User: Which surface of the target does this minibinder cover? The target is small ribosomal subunit protein bS6 from an unclassified member of candidate division Zixibacteria.

Target sequence: MEQKEVIGGEKLRIYETIFVLDPSLDEHAIQKEIEKVEQLIINHQGRIIKNEKWGMKKFAYPIKKKLQGYYTLVYFEGAGNIPTELERSYELNESCLRYLTVVSEEKGKQPEGEENKEVVKTNASPSE

Starting binder: DRRMREILRRALEQVEREFEAGRVTPRVKRNLRFILEIFEEEADDDDPDLIRARSLANKYLPQ

Computed backbone of the complex, before any changes:
């Protein structure tokens, strides 16, 4: 039967999800896409650890006729159903070119203030 | 960036473990494609991670 230590939602794990957005999106649209991902995680009782805007990066070959895309990373903690829900959302999103969600077991991530909170200042150039 | 590279290296290890366990699934193949694409964009041809990703792709993603 259920025990106190596991009733709250099975195993909680740290996940890393990377999603690559259509390069034609402006900064406002990119921010909305990031918020959509984070809200989905929160709605499934996940906890956002941090996000990072990696910016525009060239592809080795065209994807949906695009030569580059906007990369974003979100670290979160949550139950194992969240990656499945994220993948479903990414598949339905025409602005999402590629994505990767993996378990980050060895990280043992905790809410560490911020290692890298300069994402606030990513408005145009990758070197920004 | 270093962080993306570290994440992708670990993801590549997870893909390799899945393949070694015989789990050659669409999800794992999709993950490998993502990883390979980024290493192709950012790594030199002699980078060990790129070489490993290419080797796995040649074995499991002939297309």
């Amino acid at each position: 039967m259920e025990q106190k230590e596991v009733i709250g939602g099975e195993k909680l794990r740290i996940y890393e999800t990377i999603f690559v957005l259509d390069p034609s999106l402006d900064e406002h649209a990119i921010q909305k896409e990031i918020e959509k991902v984070e809200q989905l995680i929160i709605n499934h009782q996940g906890r956002i650890i941090k996000n990072e805007k990696w910016g525009m990066k060239k592809f080795a070959y065209p994807i949906k006729k695009k030569l580059q895309g906007y990369y974003t990373l979100v670290y979160f903690e949550g139950a194992g159903n969240i990656p499945t829900e994220l993948e479903r959302s990414y598949e339905l999103n025409e602005s999402c070119l590629r994505y990767l969600t993996v378990v980050s077991e060895e990280k043992g991530k905790q809410p560490e203030g911020e290692e890298n909170k300069e994402v606030v200042k990513t408005n145009a150039s990758p070197s920004e | 960036d270093r962080r993306m590279r570290e994440i992708l290296r670990r993801a590549l290890e997870q893909v390799e473990r899945e393949f070694e366990a015989g789990r050659v699934t669409p999800r794992v193949k999709r993950n490998l494609r993502f990883i390979l694409e980024i290493f192709e964009e950012e790594a030199d041809d002699d980078d060990p991670d790129l070489i490993r990703a290419r080797s796995l792709a040649n074995k499991y993603l002939p297309q």

Expert: The binder's first two helices lie across the target's sheet, over Ile18, Trp54, Tyr71 and Leu100, and reach the loop around Ala60 and the helix bearing Glu87. All structures here are computed, and the effects on binding are estimates untested by experiment. Each step is compared with the template, the best design so far.

User: How would you classify E42I for predicted affinity: enhancing, neutral or detrimental?

Expert: Neutral, so the template stays. Binder Glu42, in helix 2, only grazes target Lys57, and isoleucine finds no lasting partner. Binder Glu37 picks up a hydrogen bond to target Tyr61, without evident benefit.

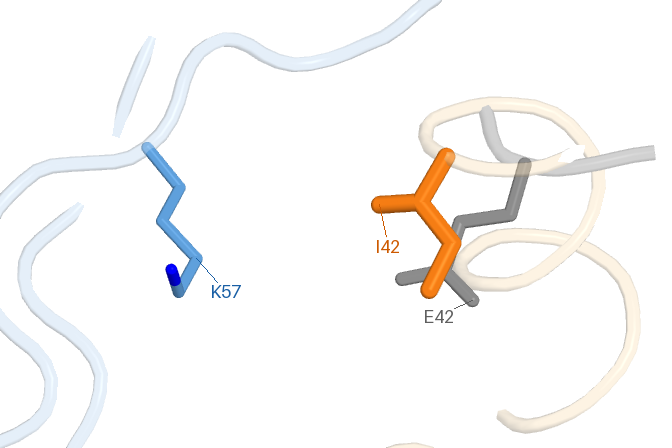
E42I near target Lys57, with the old side chain gray, the new one orange and target residues blue. These views use one predicted model apiece and draw its polar contacts as dashes; a bond that most other predictions lack is treated as absent in the text.

User: Is binding lost with E37Y?

Expert: Yes, predicted binding declines. Binder Glu37, in helix 2, forms a salt bridge with target Arg98. Tyrosine instead lies against the target's Phe59, Ala60, Tyr61 and Ile63 and hydrogen-bonds to that loop's backbone. These additions apparently cannot replace the charge pair.

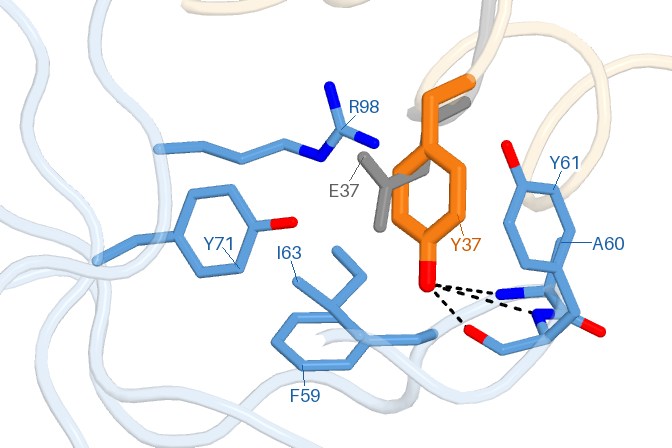
E37Y with target Arg98 and the loop around Tyr61.

User: Is the M4W+F34L version a better binder than the template?

Expert: No, it is predicted to be poorer. In helix 1, Trp4 keeps methionine's contacts with target Trp54 and Tyr71 but trades Lys57 for Ile18. In helix 2, Phe34 covers the target's Ile18, Val20, Arg98, Tyr99 and Leu100, whereas the smaller leucine reaches only Tyr99. Binder Glu41 also loses target Ala60. Lost nonpolar coverage is a plausible cause, though either substitution could contribute.

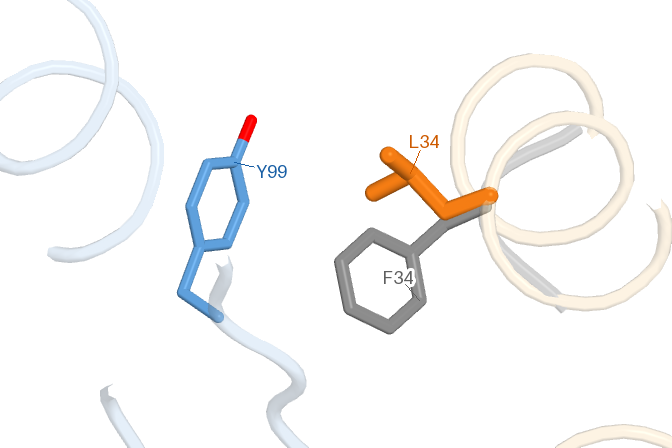
F34L beside target Tyr99, with the old binder laid onto the new pose.

User: Would N31L likely compromise the binder's hold?

Expert: Yes, the predicted hold is far weaker. Binder Asn31, in helix 2, rests against target Leu100. Leucine might seem a natural partner, yet the model can no longer place the binder reliably. Asparagine's size or polarity may matter, but there are no trustworthy new contacts to tell us.

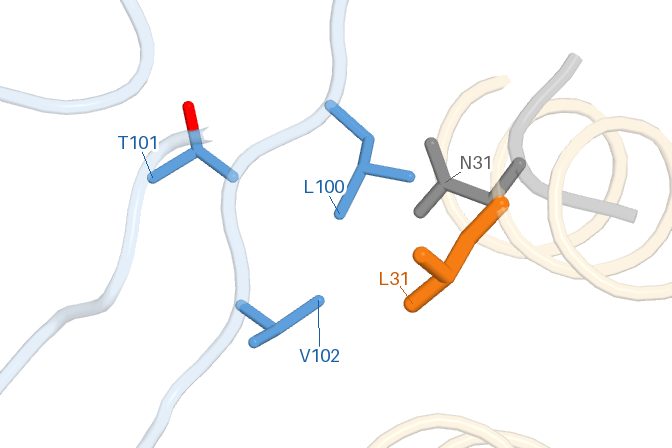
N31L with target Leu100, Thr101 and Val102.

User: Is M4L+E37R enhancing, neutral or detrimental?

Expert: Detrimental in the predictions. Of methionine's target partners, Leu4 retains only Trp54, and binder Arg37 puts a positive charge beside target Arg98 where there was a salt bridge. Reduced packing and repulsion could both contribute.

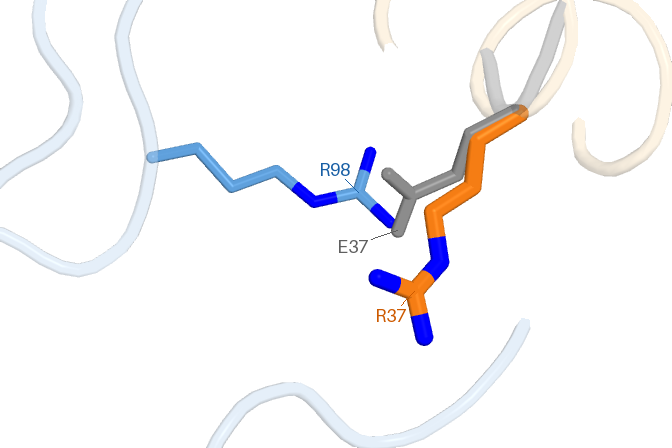
E37R near target Arg98, with the old binder laid onto the new pose.

User: Does R3Y cost any binding?

Expert: No, predicted binding is preserved, and the template is unchanged. Binder Arg3, in helix 1, pairs with target Glu52 but also sits near the positive Lys50. Tyrosine merely brushes Glu52 and Trp54. Losing an attraction and a repulsion together may even out.

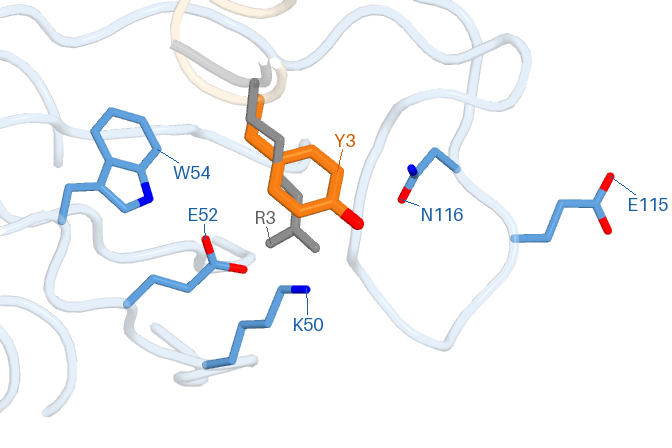
R3Y with target Lys50, Glu52 and Trp54.

User: Does D1N make a better binder than the template?

Expert: Yes, it is predicted to bind better and becomes the template. Both aspartate and asparagine, at the binder's N-terminus, make only glancing contact with target Lys57. A negative charge is removed, but the contacts do not explain the gain.

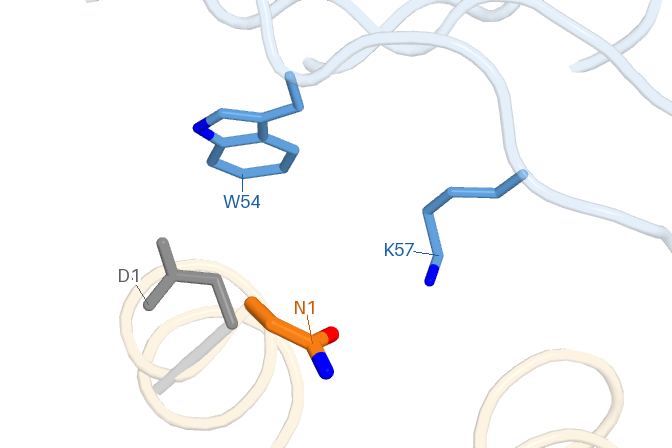
D1N near target Trp54 and Lys57.

User: Would F34D loosen the hold?

Expert: Yes, the modelled hold weakens. Aspartate gives up the ring's broad contact with the sheet and just skims target Tyr99. Binder Ile35 and Ile38 gain contacts with target Leu100 and Arg98, but binder Arg27 loses a hydrogen bond to the backbone of target Thr101. As with leucine, the result suggests this patch needs a large nonpolar side chain.

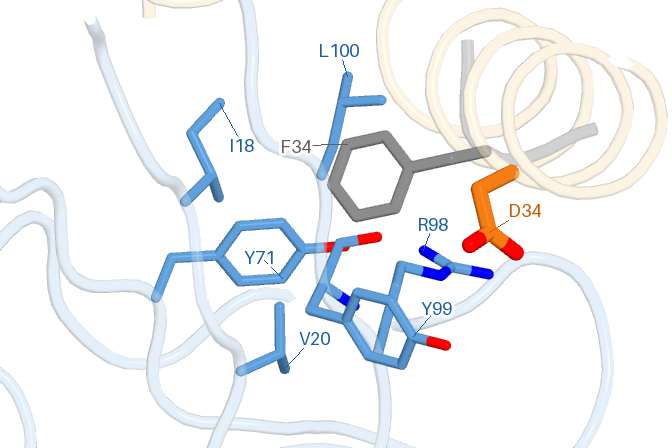
F34D with target Ile18, Val20, Arg98, Tyr99 and Leu100.

User: How would you classify A11G+E37D?

Expert: Enhancing, by prediction, and both substitutions enter the template. Glycine in helix 1 gives up most of Ala11's contact with target Val102. Binder Asp37 keeps the salt bridge to target Arg98 and the hydrogen bond to Tyr61 that glutamate makes in the template, while binder Ile35 gains target Leu100. Smaller side chains may let the helices settle closer, but neither substitution can be credited alone.

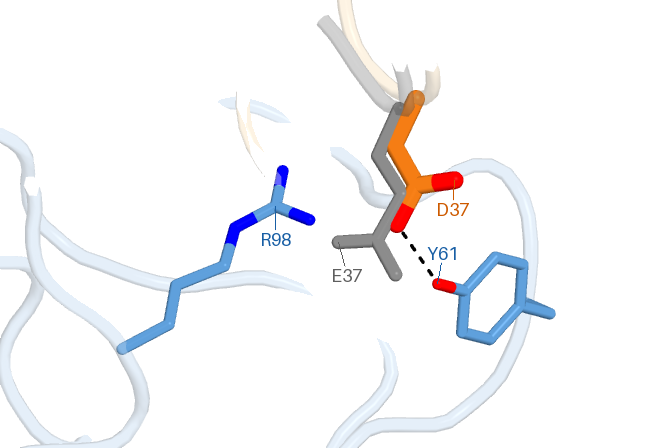
E37D with target Tyr61 and Arg98.

User: Is binding lost with Q14R?

Expert: Yes, computed binding falls. Binder Gln14, in helix 1, lies against target Val103 and hydrogen-bonds to its backbone. Arginine exchanges this for a salt bridge with target Glu105, which is probably worth less than the close backbone contact.

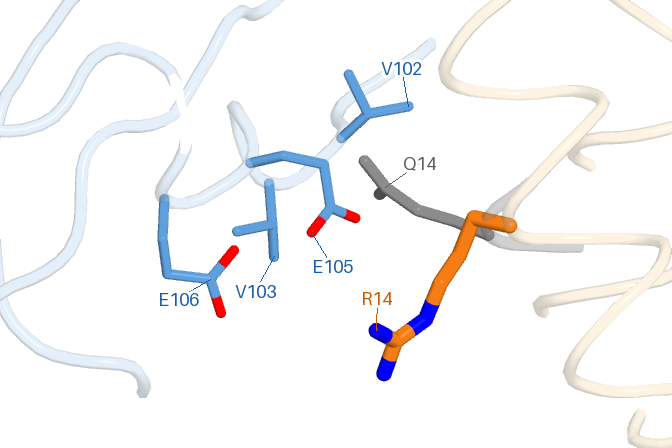
Q14R with target Val103 and Glu105.

User: Is the E6R version better than the template?

Expert: No, they are predicted to be on par, so it is not adopted. Neither side chain at this helix 1 position engages the target consistently. Binder Arg10 loses its salt bridge with target Glu16, at no apparent cost.

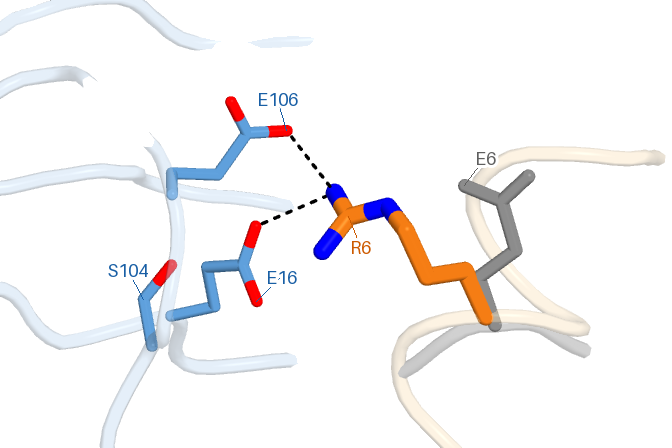
E6R with target Glu16, Ser104 and Glu106.

User: Would E41R+D44P compromise the hold?

Expert: Yes, it is expected to weaken. Binder Glu41, in helix 2, sits against target Phe59 and Ala60 and hydrogen-bonds to the Ala60 backbone. Arginine shifts to target Lys58 and its backbone, and binder Met4 loses target Tyr71. Binder loop position 44 stays clear of the target, though proline could alter the loop's shape, so the cause is uncertain.

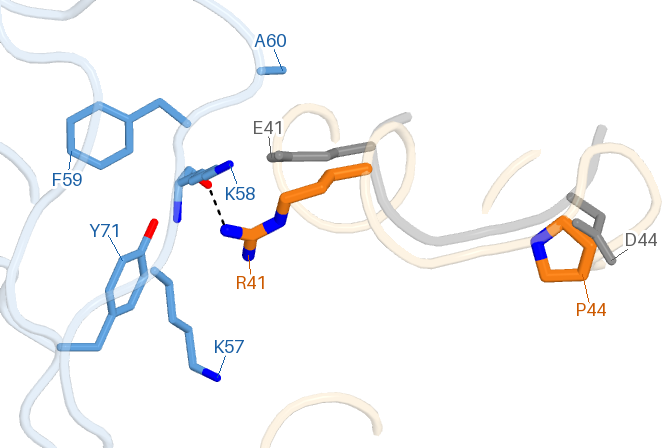
E41R+D44P with target Lys58, Phe59, Ala60 and Tyr71.

User: Is I35A+E41R enhancing, neutral or detrimental?

Expert: Strongly detrimental in the model. Shortening binder Ile35 removes its contact with target Leu100, and Arg41 leaves target Phe59 and Ala60 for Tyr61. Binder Ile38 loses target Tyr71, and a new salt bridge from binder Arg17 to target Glu105 does not compensate. Helix 2 may be losing support at both positions.

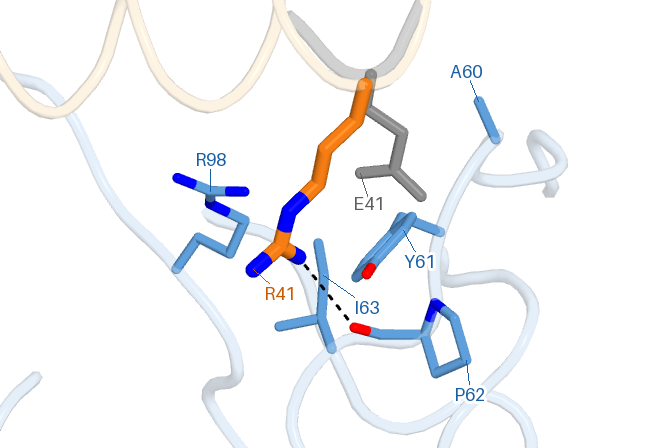
E41R near target Ala60 and Tyr61, with the old binder laid onto the new pose.

User: Does binding drop with E6R+E41R?

Expert: Yes, it is predicted to drop. Binder Arg6 again has no regular partner. Arg41 still touches target Phe59 and Ala60, but its backbone partner switches from Ala60 to Lys58, and binder Ile38 loses target Tyr71. Since E6R alone is neutral, E41R is the likely cause, perhaps through the missing Ala60 hydrogen bond.

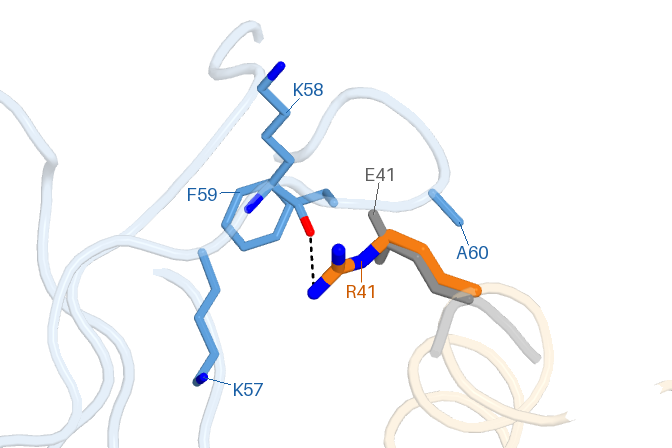
E41R with target Lys58, Phe59 and Ala60.

User: Does I7N+N31T bind better than the template?

Expert: No, it is predicted to be far poorer. Binder Ile7, in helix 1, nestles among the target's Glu16, Ile18, Trp54 and Leu73, while binder Asn31 meets target Leu100. With both replaced, no dependable binding arrangement emerges. Polar asparagine probably suits that largely greasy patch badly, but position 31 is also sensitive.

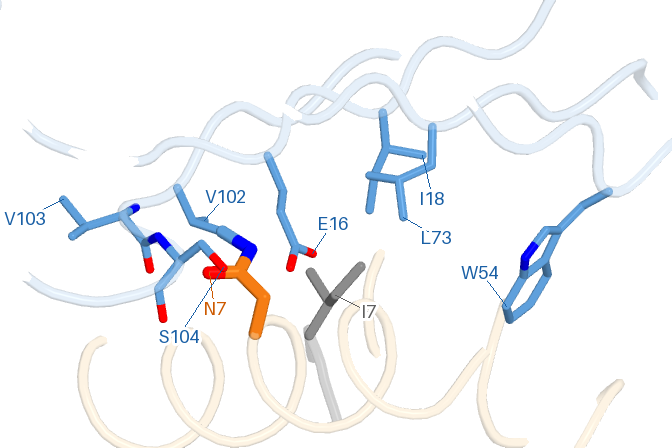
I7N with target Glu16, Ile18, Trp54 and Leu73.

User: Is K59R likely to weaken the hold?

Expert: Unlikely; the predicted hold stays about the same, and the template stands. This helix 3 position is away from the target with either side chain. Binder Arg3 loses its bridge to target Glu52 and binder Phe34 loses target Ile18, while binder Arg17 pairs with target Glu105.

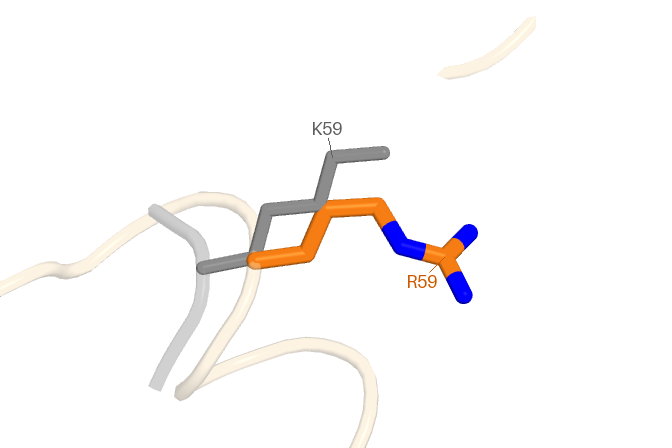
K59R, with no target residue close enough to draw.

User: How would you classify D45E?

Expert: Neutral for predicted affinity, so it is not kept. This binder loop residue retains its charge and makes no persistent target contact in either form.

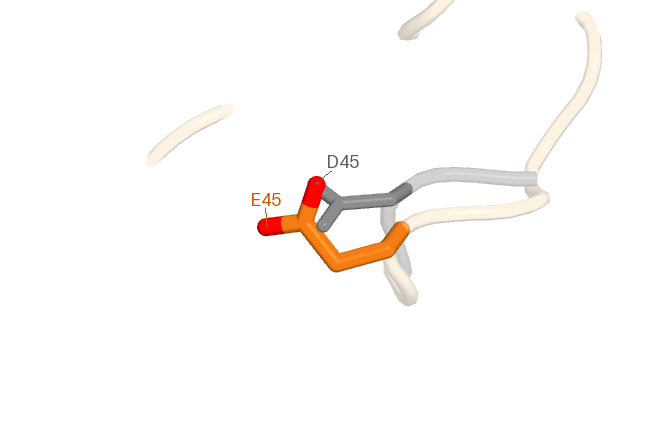
D45E, with no target residue near enough to show.

User: Which design is best overall?

Expert: The one carrying D1N+A11G+E37D, which has a confidently modelled interface and is predicted to bind far better than the start.

Final binder: NRRMREILRRGLEQVEREFEAGRVTPRVKRNLRFILDIFEEEADDDDPDLIRARSLANKYLPQ

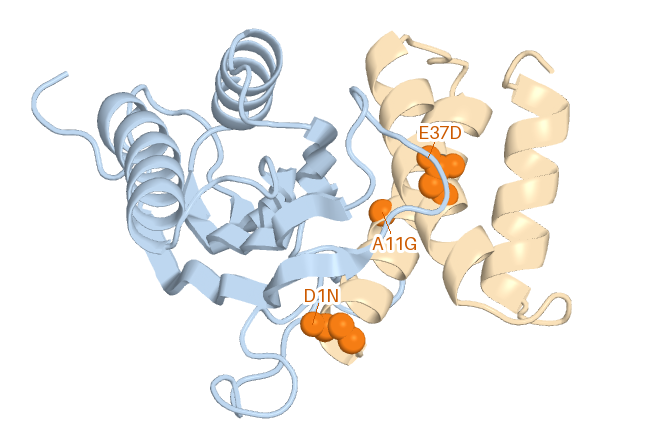
The whole final complex, with the target pale blue, the binder pale orange and side chains that differ from the start as orange spheres.

User: What does this target want from a binder?

Expert: The predictions favor nonpolar coverage of the sheet, above all the binder's aromatic Phe34 over target Ile18, Tyr99 and Leu100. Binder Met4, Ile7, Ile35 and Ile38 extend that coverage, though their individual contributions are not isolated.

Around it, they favor an acid at binder position 37 facing target Arg98, Glu41 bonded to the backbone of target Ala60, Gln14 bonded to that of target Val103, and Asn31 beside target Leu100. Binder Arg27 and Arg30 pair with target Glu87, but no step tests them. Asn1 is favored for unclear reasons, and Gly11 only in company with Asp37. Binder positions 3, 6, 42, 45 and 59 tolerate the substitutions tried.

The predictions argue against shrinking or charging position 34, removing the acid at 37, replacing Asn31, and putting arginine at 14 or 41, even where the replacement makes new contacts.